# A minibinder on the strands and helix of an archaeal methyltransferase domain

The surface this binder covered combined exposed strands, a neighboring helix and a loop. It was greasy in the middle, with charged side chains around the rim, and it belonged to a methyltransferase small domain-containing protein from an unclassified Candidatus Bathyarchaeota archaeon. The structures and outcomes here all came from computer prediction, with no assay behind any of them.

Target: MEKDPNVYDPAEDTTLLAKNLDVRINDRVLEIGVGSGYISLVASQKAESVFGIDINPHAVRLAKINAKQNKVTNVEFIVSDLFTAIKGKFSLIIMNPPYLPQSVDDKNDPIDYSWNGGRDGRNLTERFIKEVGNYLGNNGRVQIIQSTLSGYDETMKALCKKGFEVEIQDEQSFFFEKIYLIMARLREKS

Starting binder, 64 residues: GYDDLSEEVKESIPEVAEKTGLTEEQVKEMFGRLASFNDQSVFVKDEDESYADVGLSFVRAALA

The two are predicted to dock like this:
Amino acid sequence: MEKDPNVYDPAEDTTLLAKNLDVRINDRVLEIGVGSGYISLVASQKAESVFGIDINPHAVRLAKINAKQNKVTNVEFIVSDLFTAIKGKFSLIIMNPPYLPQSVDDKNDPIDYSWNGGRDGRNLTERFIKEVGNYLGNNGRVQIIQSTLSGYDETMKALCKKGFEVEIQDEQSFFFEKIYLIMARLREKS
Amino acid sequence: GYDDLSEEVKESIPEVAEKTGLTEEQVKEMFGRLASFNDQSVFVKDEDESYADVGLSFVRAALA
Repeated sequence: MEKDPNVYDPAEDTTLLAKNLDVRINDRVLEIGVGSGYISLVASQKAESVFGIDINPHAVRLAKINAKQNKVTNVEFIVSDLFTAIKGKFSLIIMNPPYLPQSVDDKNDPIDYSWNGGRDGRNLTERFIKEVGNYLGNNGRVQIIQSTLSGYDETMKALCKKGFEVEIQDEQSFFFEKIYLIMARLREKS
Repeated sequence: GYDDLSEEVKESIPEVAEKTGLTEEQVKEMFGRLASFNDQSVFVKDEDESYADVGLSFVRAALA
């Protein structure tokens, strides 16, 4: 995998997501916040197709390079702020908001890093929860990484209020923080 | 909006329309909306791509 200092590099949250990806052979997958493209490329091994989006054009370029180098052809990457460039529906939507700490070195574009919500995380996650149901097909589901600091319990409650059945699929502890992989499935409507 | 796009991006519109079955006006409207949420930088291509290839990706995301 190629690396770019302007693009999020895989970490414990990415590893937790990768080992627990619930991808199936007929899935049409959307990944929000692709970074280097790692999760999209893992998903592509089983999915029918994968779309990856990132608001950072450098991430989109890097992900395209990595897909080509790995000879992966069922993935596509475009620039989008959440769902602004998306109108279709997907069977699995994945969100791993990059935890980019606010840094003095990022003074030139402090607003752009708010895409992942900084240390708070809530504004981005709340926008996602508000909109995600509009982009899921029948029996669609969401896998999203959250942490103690980003309010994983508030995320689960908000998804429940939107009509999802929600569970924690896995967690990883380090220091005094936990990272949670949350699964949300659309409830069957009879 | 649309007027913020480079001539190279605008010149891709006929090919995108042809390959997708959309009218050129439909492609132009889509490109204008994309430029309004951001600028020309939303049209990211690598060395082996054309702006028509990027446009096709956006159309597929809308039709997915």

In the starting model, the binder's second helix laid F37, V42 and V44 against target V79, and L34 against target A85. The loop after it offered D48 and E49 to target K68 and K64. In the third helix, S57 and R60 met target E76, F58 rested on target I78 and A85, and the end of the chain hydrogen-bonded to the backbone of target K87, G88 and K89.

All substitutions were in the binder. Each mutant was compared with its parent, the best design up to that point.

## The second and third helices against the strands

T23S, F37P, S41Y and A62S together likely favored complex formation. Binder F37 had covered target V79, S80 and D81, and proline gave up those contacts. Y41 only grazed target P57 and V79, as serine had, S62 stayed against target K87, and position 23 remained out of contact. Nothing there explained the gain, but all four substitutions passed into the new parent.

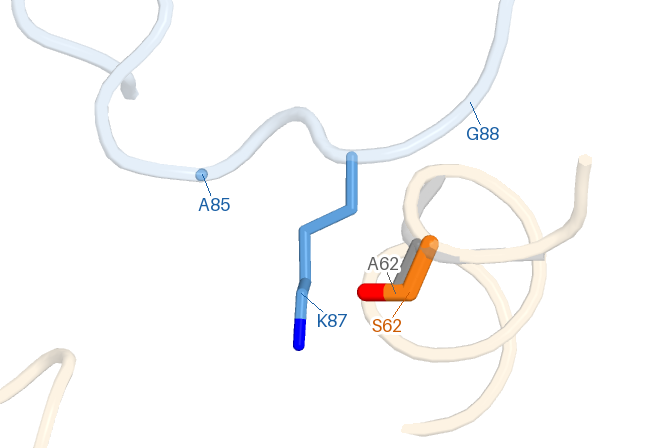
A62S near target A85, K87 and G88, with the old side chain gray, the new one orange and target residues blue. Throughout, dashed lines are the polar contacts of just the one model drawn; the description keeps to bonds found in a majority of the models.

Predicted binding by the V42L, V54D mutant trailed far behind the parent's, and no reliable complex emerged. Binder V42 had brushed target V79, and V54 had brushed target K64. Leucine may have needed more room than was available, or aspartate, a charged and poor helix former, may have unsettled the third helix. Both were discarded.

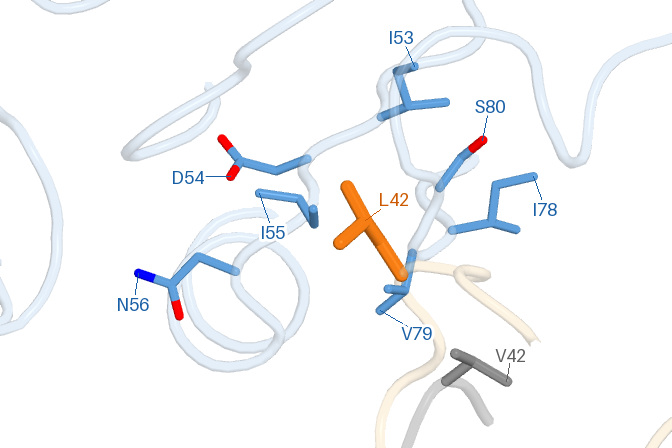
V42L laid onto the parent's pose, near target I55, I78, V79 and S80.

The modelled interaction of the V42N, S57Y mutant lost much of the parent's strength, again without a dependable placement. Asparagine put a polar group beside hydrophobic target V79, while tyrosine replaced the small serine that had hydrogen-bonded to target E76. Position 42 had now fared badly with both a larger and a more polar residue, though never changed alone. The parent stood.

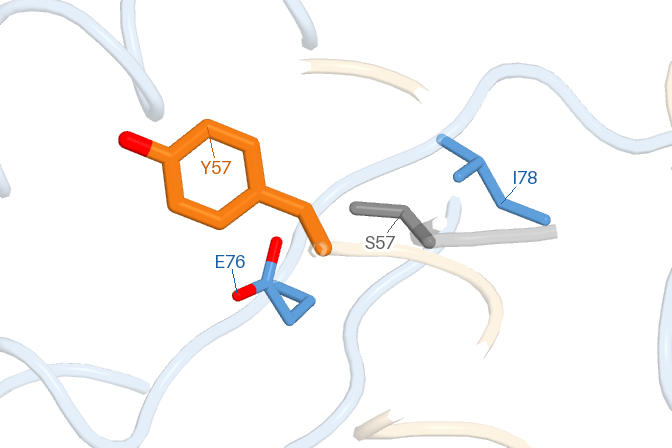
S57Y beside target E76 and I78.

## Around the edges of the contact patch

V27L with Q40E was predicted to favor complex formation. Neither position in the second helix touched the target consistently, before or after, so the contacts offered no reason. Leucine suits a helix better than valine does, which may have helped the binder hold its shape. Both were carried forward.

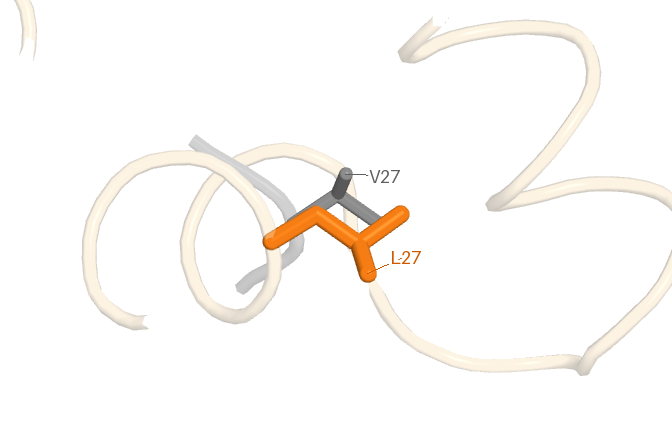
V27L, with no target residue near enough to draw.

Computed binding by the D53E, G55L mutant surpassed the parent's. These third-helix positions also made no lasting target contact in either design. Glutamate and leucine are better helix formers than aspartate and glycine, so a plausible reading was a steadier helix beneath binder S57, F58 and R60. This mutant became the parent.

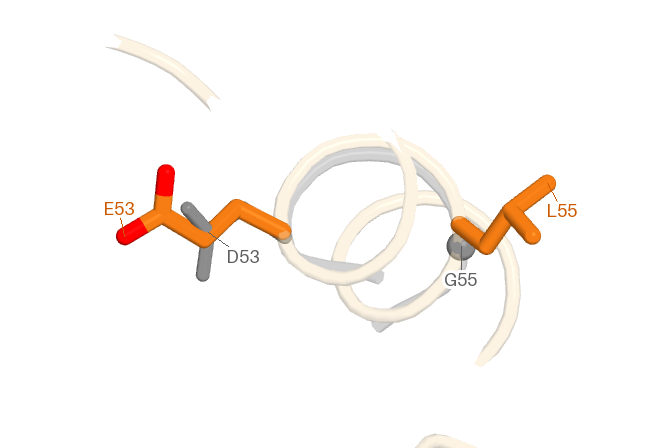
D53E and G55L, with no target residue within drawing range.

With S36E and F43Q, the predicted interaction weakened sharply, and the binder could not be placed with confidence. Neither original residue in the second helix had been in steady contact with the target. The pair added a charge and removed an aromatic ring, but the contacts did not show why that mattered, and it was dropped.

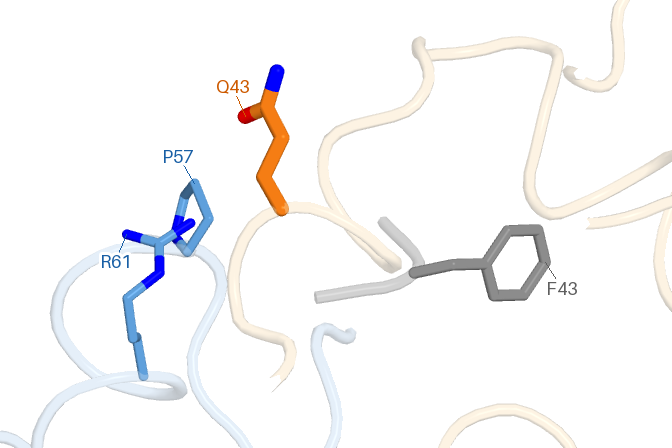
F43Q overlaid on the parent's pose, near target P57 and R61.

D39L with L56M likely disfavored complex formation, and by a wide margin. Both positions stayed clear of the target, yet binder R60 lost its packing against target F51. That suggested an indirect shift of the third helix, although either substitution could have caused it. Neither was kept.

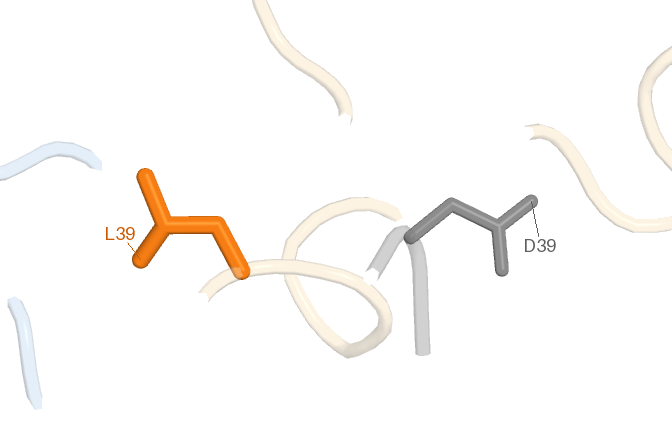
D39L, with the parent laid onto the mutant's pose and no target residue close enough to draw.

Modelled binding by the S36E, N38I mutant fell well short of the parent's. Binder I38 packed on target V79 and S80, which asparagine had not done, while E36 stayed out of contact. The new hydrophobic contact was therefore no guarantee of a better design. S36E had now appeared in two poor mutants, making it a suspect, and the parent was retained.

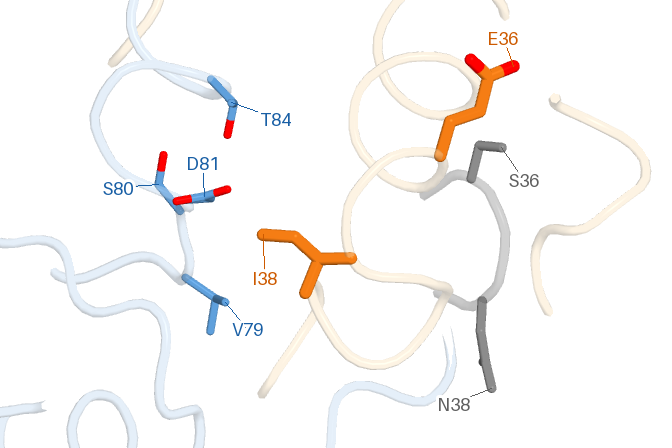
N38I and S36E near target V79, S80, D81 and T84, with the parent laid onto the mutant's pose.

## The target's helix, its charges and the binder's framework

The V44I, D48I, F58Y, R60K mutant was predicted to interact far more weakly than the parent, with no trustworthy pose. Binder V44 had nestled among target P57, V60, R61 and V79, and its backbone had hydrogen-bonded to target K64. D48 had formed a salt bridge with target K68, F58 had covered target I78 and A85, and R60 had packed on target F51 while pairing with target E76. The mutant added bulk at 44, erased the charge at 48, put a hydroxyl by a greasy patch at 58 and shortened the reach at 60. Any of these could have hurt, and all were set aside.

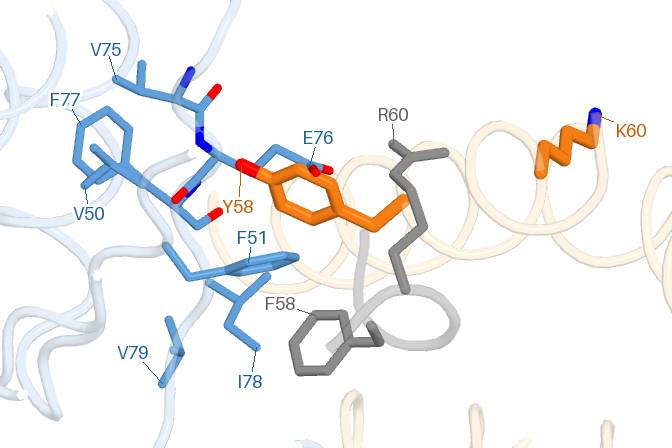
F58Y and R60K laid onto the parent's pose, near target F51, E76, I78 and V79.

K19E with D39L likely worked strongly against complex formation, leaving no convincing pose. Neither K19, in the binder's first helix, nor D39 had held a target contact, so the interface gave no explanation. D39L had now featured in two large losses, hinting that the binder preferred aspartate there. The parent was unchanged.

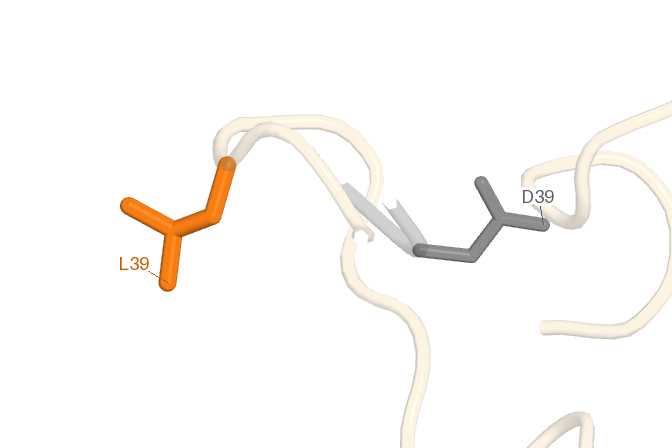
D39L overlaid on the parent's pose, with no target residue near enough to show.

Expected binding by the D3E, F43Q mutant lagged far behind the parent's, and its placement was unreliable. Binder D3, in the opening loop, and F43 had both lacked steady target contacts, leaving the loss unexplained. Since D3E was a conservative change, suspicion fell on F43Q, at least in this combination. The pair was not kept.

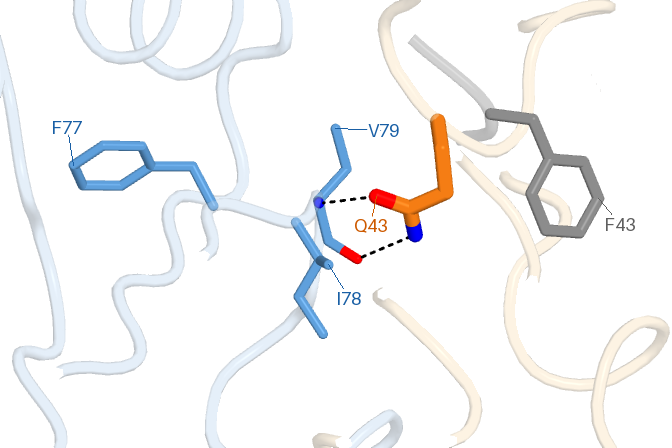
F43Q with target F77, I78 and V79.

The computed interaction of the Y51H, S62I mutant was much weaker than the parent's. Binder position 51 made no consistent target contact with either ring, and I62 packed on target K87 just as serine had. A bulky, branched side chain may have sat poorly by the target's loop, but the contacts did not show it. Both substitutions were dropped.

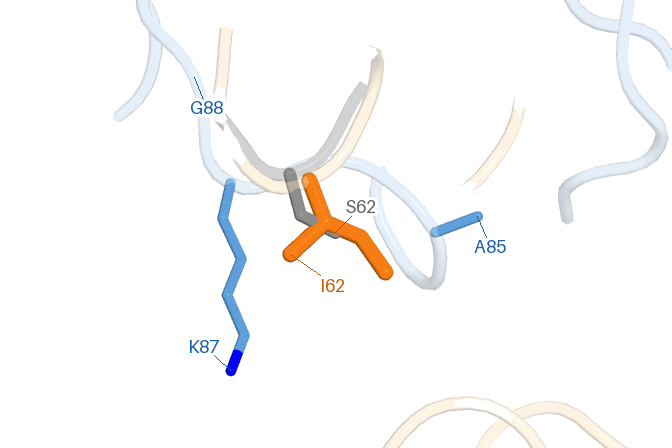
S62I beside target A85, K87 and G88.

V44D with V54M was predicted to disfavor complex formation heavily, and yielded no confident arrangement. Aspartate put a charge where binder V44 had packed among target P57, V60, R61 and V79, and methionine lengthened a side chain that had only skimmed target K64. With the earlier V44I and V54D mutants, this suggested that valine fitted these sites well, though no mutant isolated either one. The parent stayed.

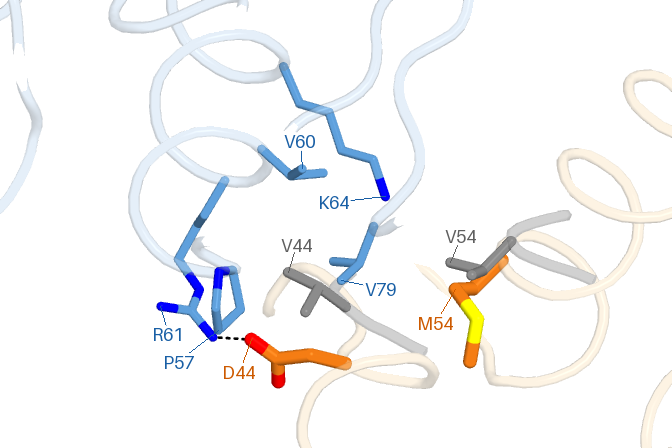
V44D and V54M with target P57, V60, R61, K64 and V79.

Predicted binding by the K45R, E49R mutant dropped far below the parent's, with no settled pose. In the binder's loop, K45 had lightly touched target R61 and K64, while E49 had packed against that lysine and formed a salt bridge with it. K45R conserved charge, but E49R reversed it beside a basic surface, making repulsion the likelier cause. Neither went forward.

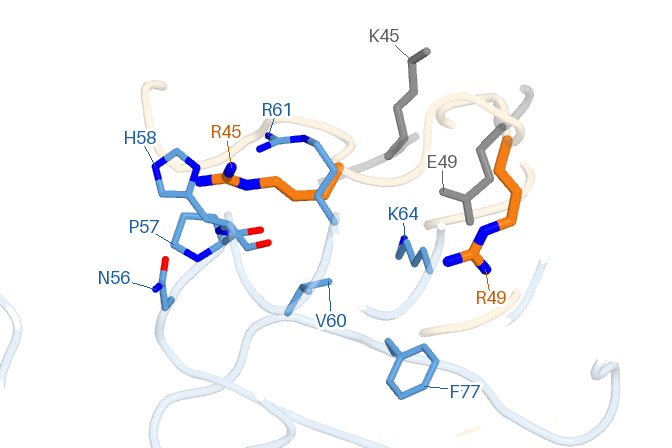
E49R and K45R laid onto the parent's pose, near target H58, R61 and K64.

## The face over target V79 and the neighboring loop

The N38I, F43Q mutant gained greatly over the parent in modelled interaction strength. Neither new side chain held a steady target contact, but their neighbors rearranged. Binder P37 now packed on target V79, and Y41 on target V60 and R61. Binder V44 gave up its packing on target R61 and V79 and its backbone hydrogen bond to target K64.

Both substitutions had done badly with other partners, so the benefit seemed to depend on the combination, perhaps by reseating the second helix. This mutant became the parent.

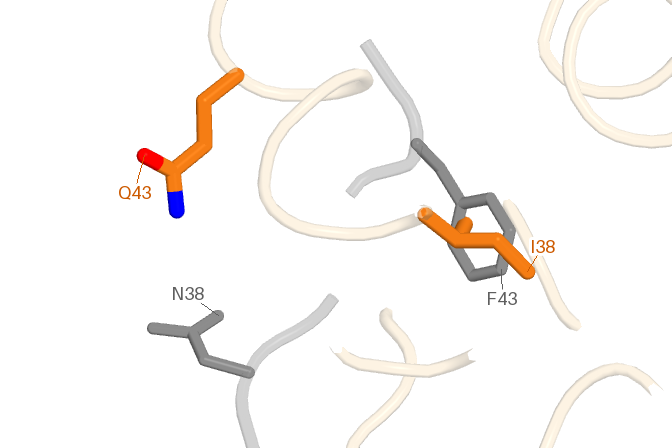
N38I and F43Q, with the parent laid onto the mutant's pose and no target residue close enough to draw.

L34Y, E40M, D46N and S57D together likely disfavored complex formation severely, and no credible pose remained. Binder L34 had packed on target A85, and E40 had grazed target I55, P57 and V79, so both sites received different shapes. D46N removed the charge behind a salt bridge with target R61. S57D put an acid where serine had hydrogen-bonded to acidic target E76. Those last two were chemically plausible causes, but could not be separated from the rest. All were discarded.

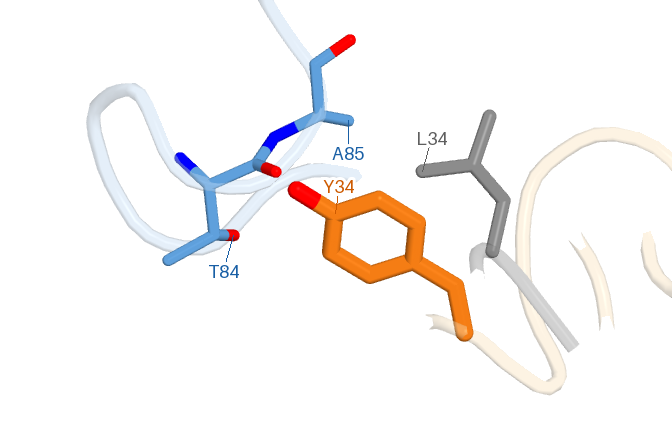
L34Y overlaid on the parent's pose, beside target T84 and A85.

Computed binding by the P37Y, Y41S mutant trailed the parent's badly. Binder Y37 extended proline's contact with target V79 to S80, D81 and T84, but S41 merely brushed V79, where tyrosine had spanned target V60, R61, K64 and V79. Elsewhere, binder V44 moved from target H58 to R61, A61 moved from target I78 to F51, F58 gained target A85, and A64 lost target F51. The ring appeared more useful at 41 than at 37, and the parent was kept.

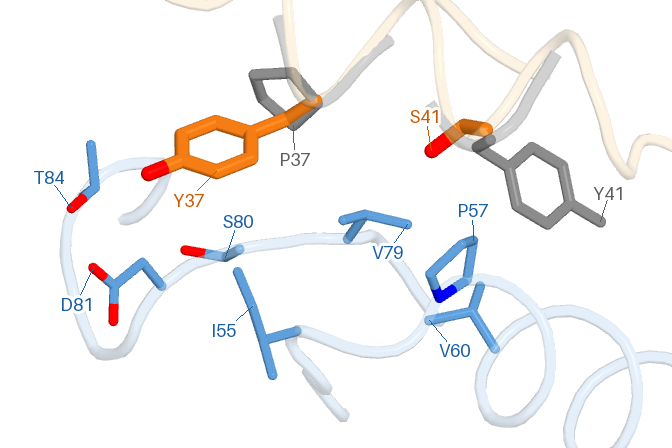
Y41S and P37Y near target V60, V79, S80, D81 and T84.

The predicted interaction of the Q26K, E40D, F58N, S62A mutant lost much of the parent's strength. Binder F58 had packed on target I78, which asparagine scarcely reached. S62 had hydrogen-bonded to the backbone of target A85 and, through its own backbone, to target K87 and G88, whereas alanine only grazed A85 and K87. Binder D40 packed on target P57, A61 picked up target F51, and position 26 stayed out of contact. The losses at 58 and 62 probably outweighed those gains, and the mutant was not adopted.

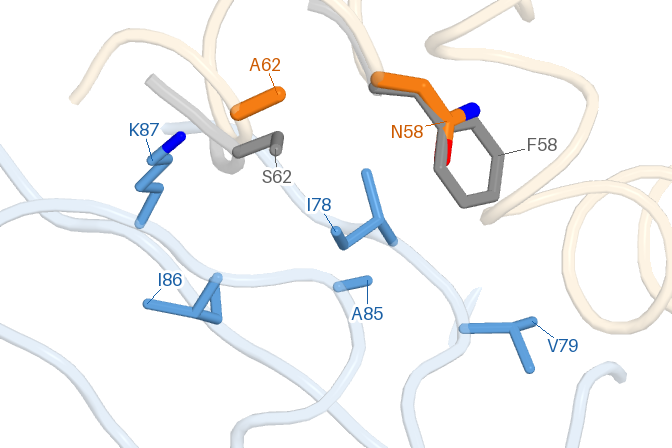
S62A and F58N with target I78, V79, A85 and K87.

## What this surface asks of a binder

The best design overall was the N38I, F43Q mutant, which also carried T23S, V27L, F37P, Q40E, S41Y, D53E, G55L and A62S. Its interface was modelled with confidence, and its predicted binding was far better than that of the starting design.

Final binder: GYDDLSEEVKESIPEVAEKTGLSEEQLKEMFGRLASPIDEYVQVKDEDESYAEVLLSFVRASLA

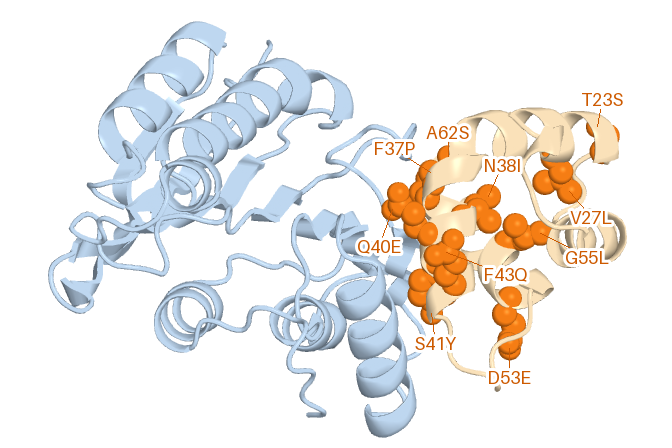
The final complex, with the target pale blue, the binder pale orange and side chains that differ from the start as orange spheres.

No substitution was tested alone, so these preferences are inferences. The predictions favored hydrophobic cover across the middle of the site: binder L34 on target A85, P37 on target V79, an aromatic Y41 across target V60, R61, K64 and V79, and a compact V44 by target P57 and H58. Binder F58 and A61 covered target I78, and A64 sat against target F51 and F90.

At the rim, they favored complementary polar groups: acidic binder D46 and E49 facing target R61 and K64, S57 and R60 facing target E76, and a small hydroxyl at 62 for the backbone of target A85. Binder R33 remained close to the like charge of target K87, and was never varied. Away from the contacts, the models favored good helix formers at binder 27, 53 and 55, and I38 paired with Q43.

The predictions argued against a positive charge at binder 49, an acid or a large ring at 57, more polar replacements for F58, and swapping out Y41, S62 or the valines at 42, 44 and 54. Every mutant carrying S36E or D39L also fared poorly, although neither position held a steady contact with the target.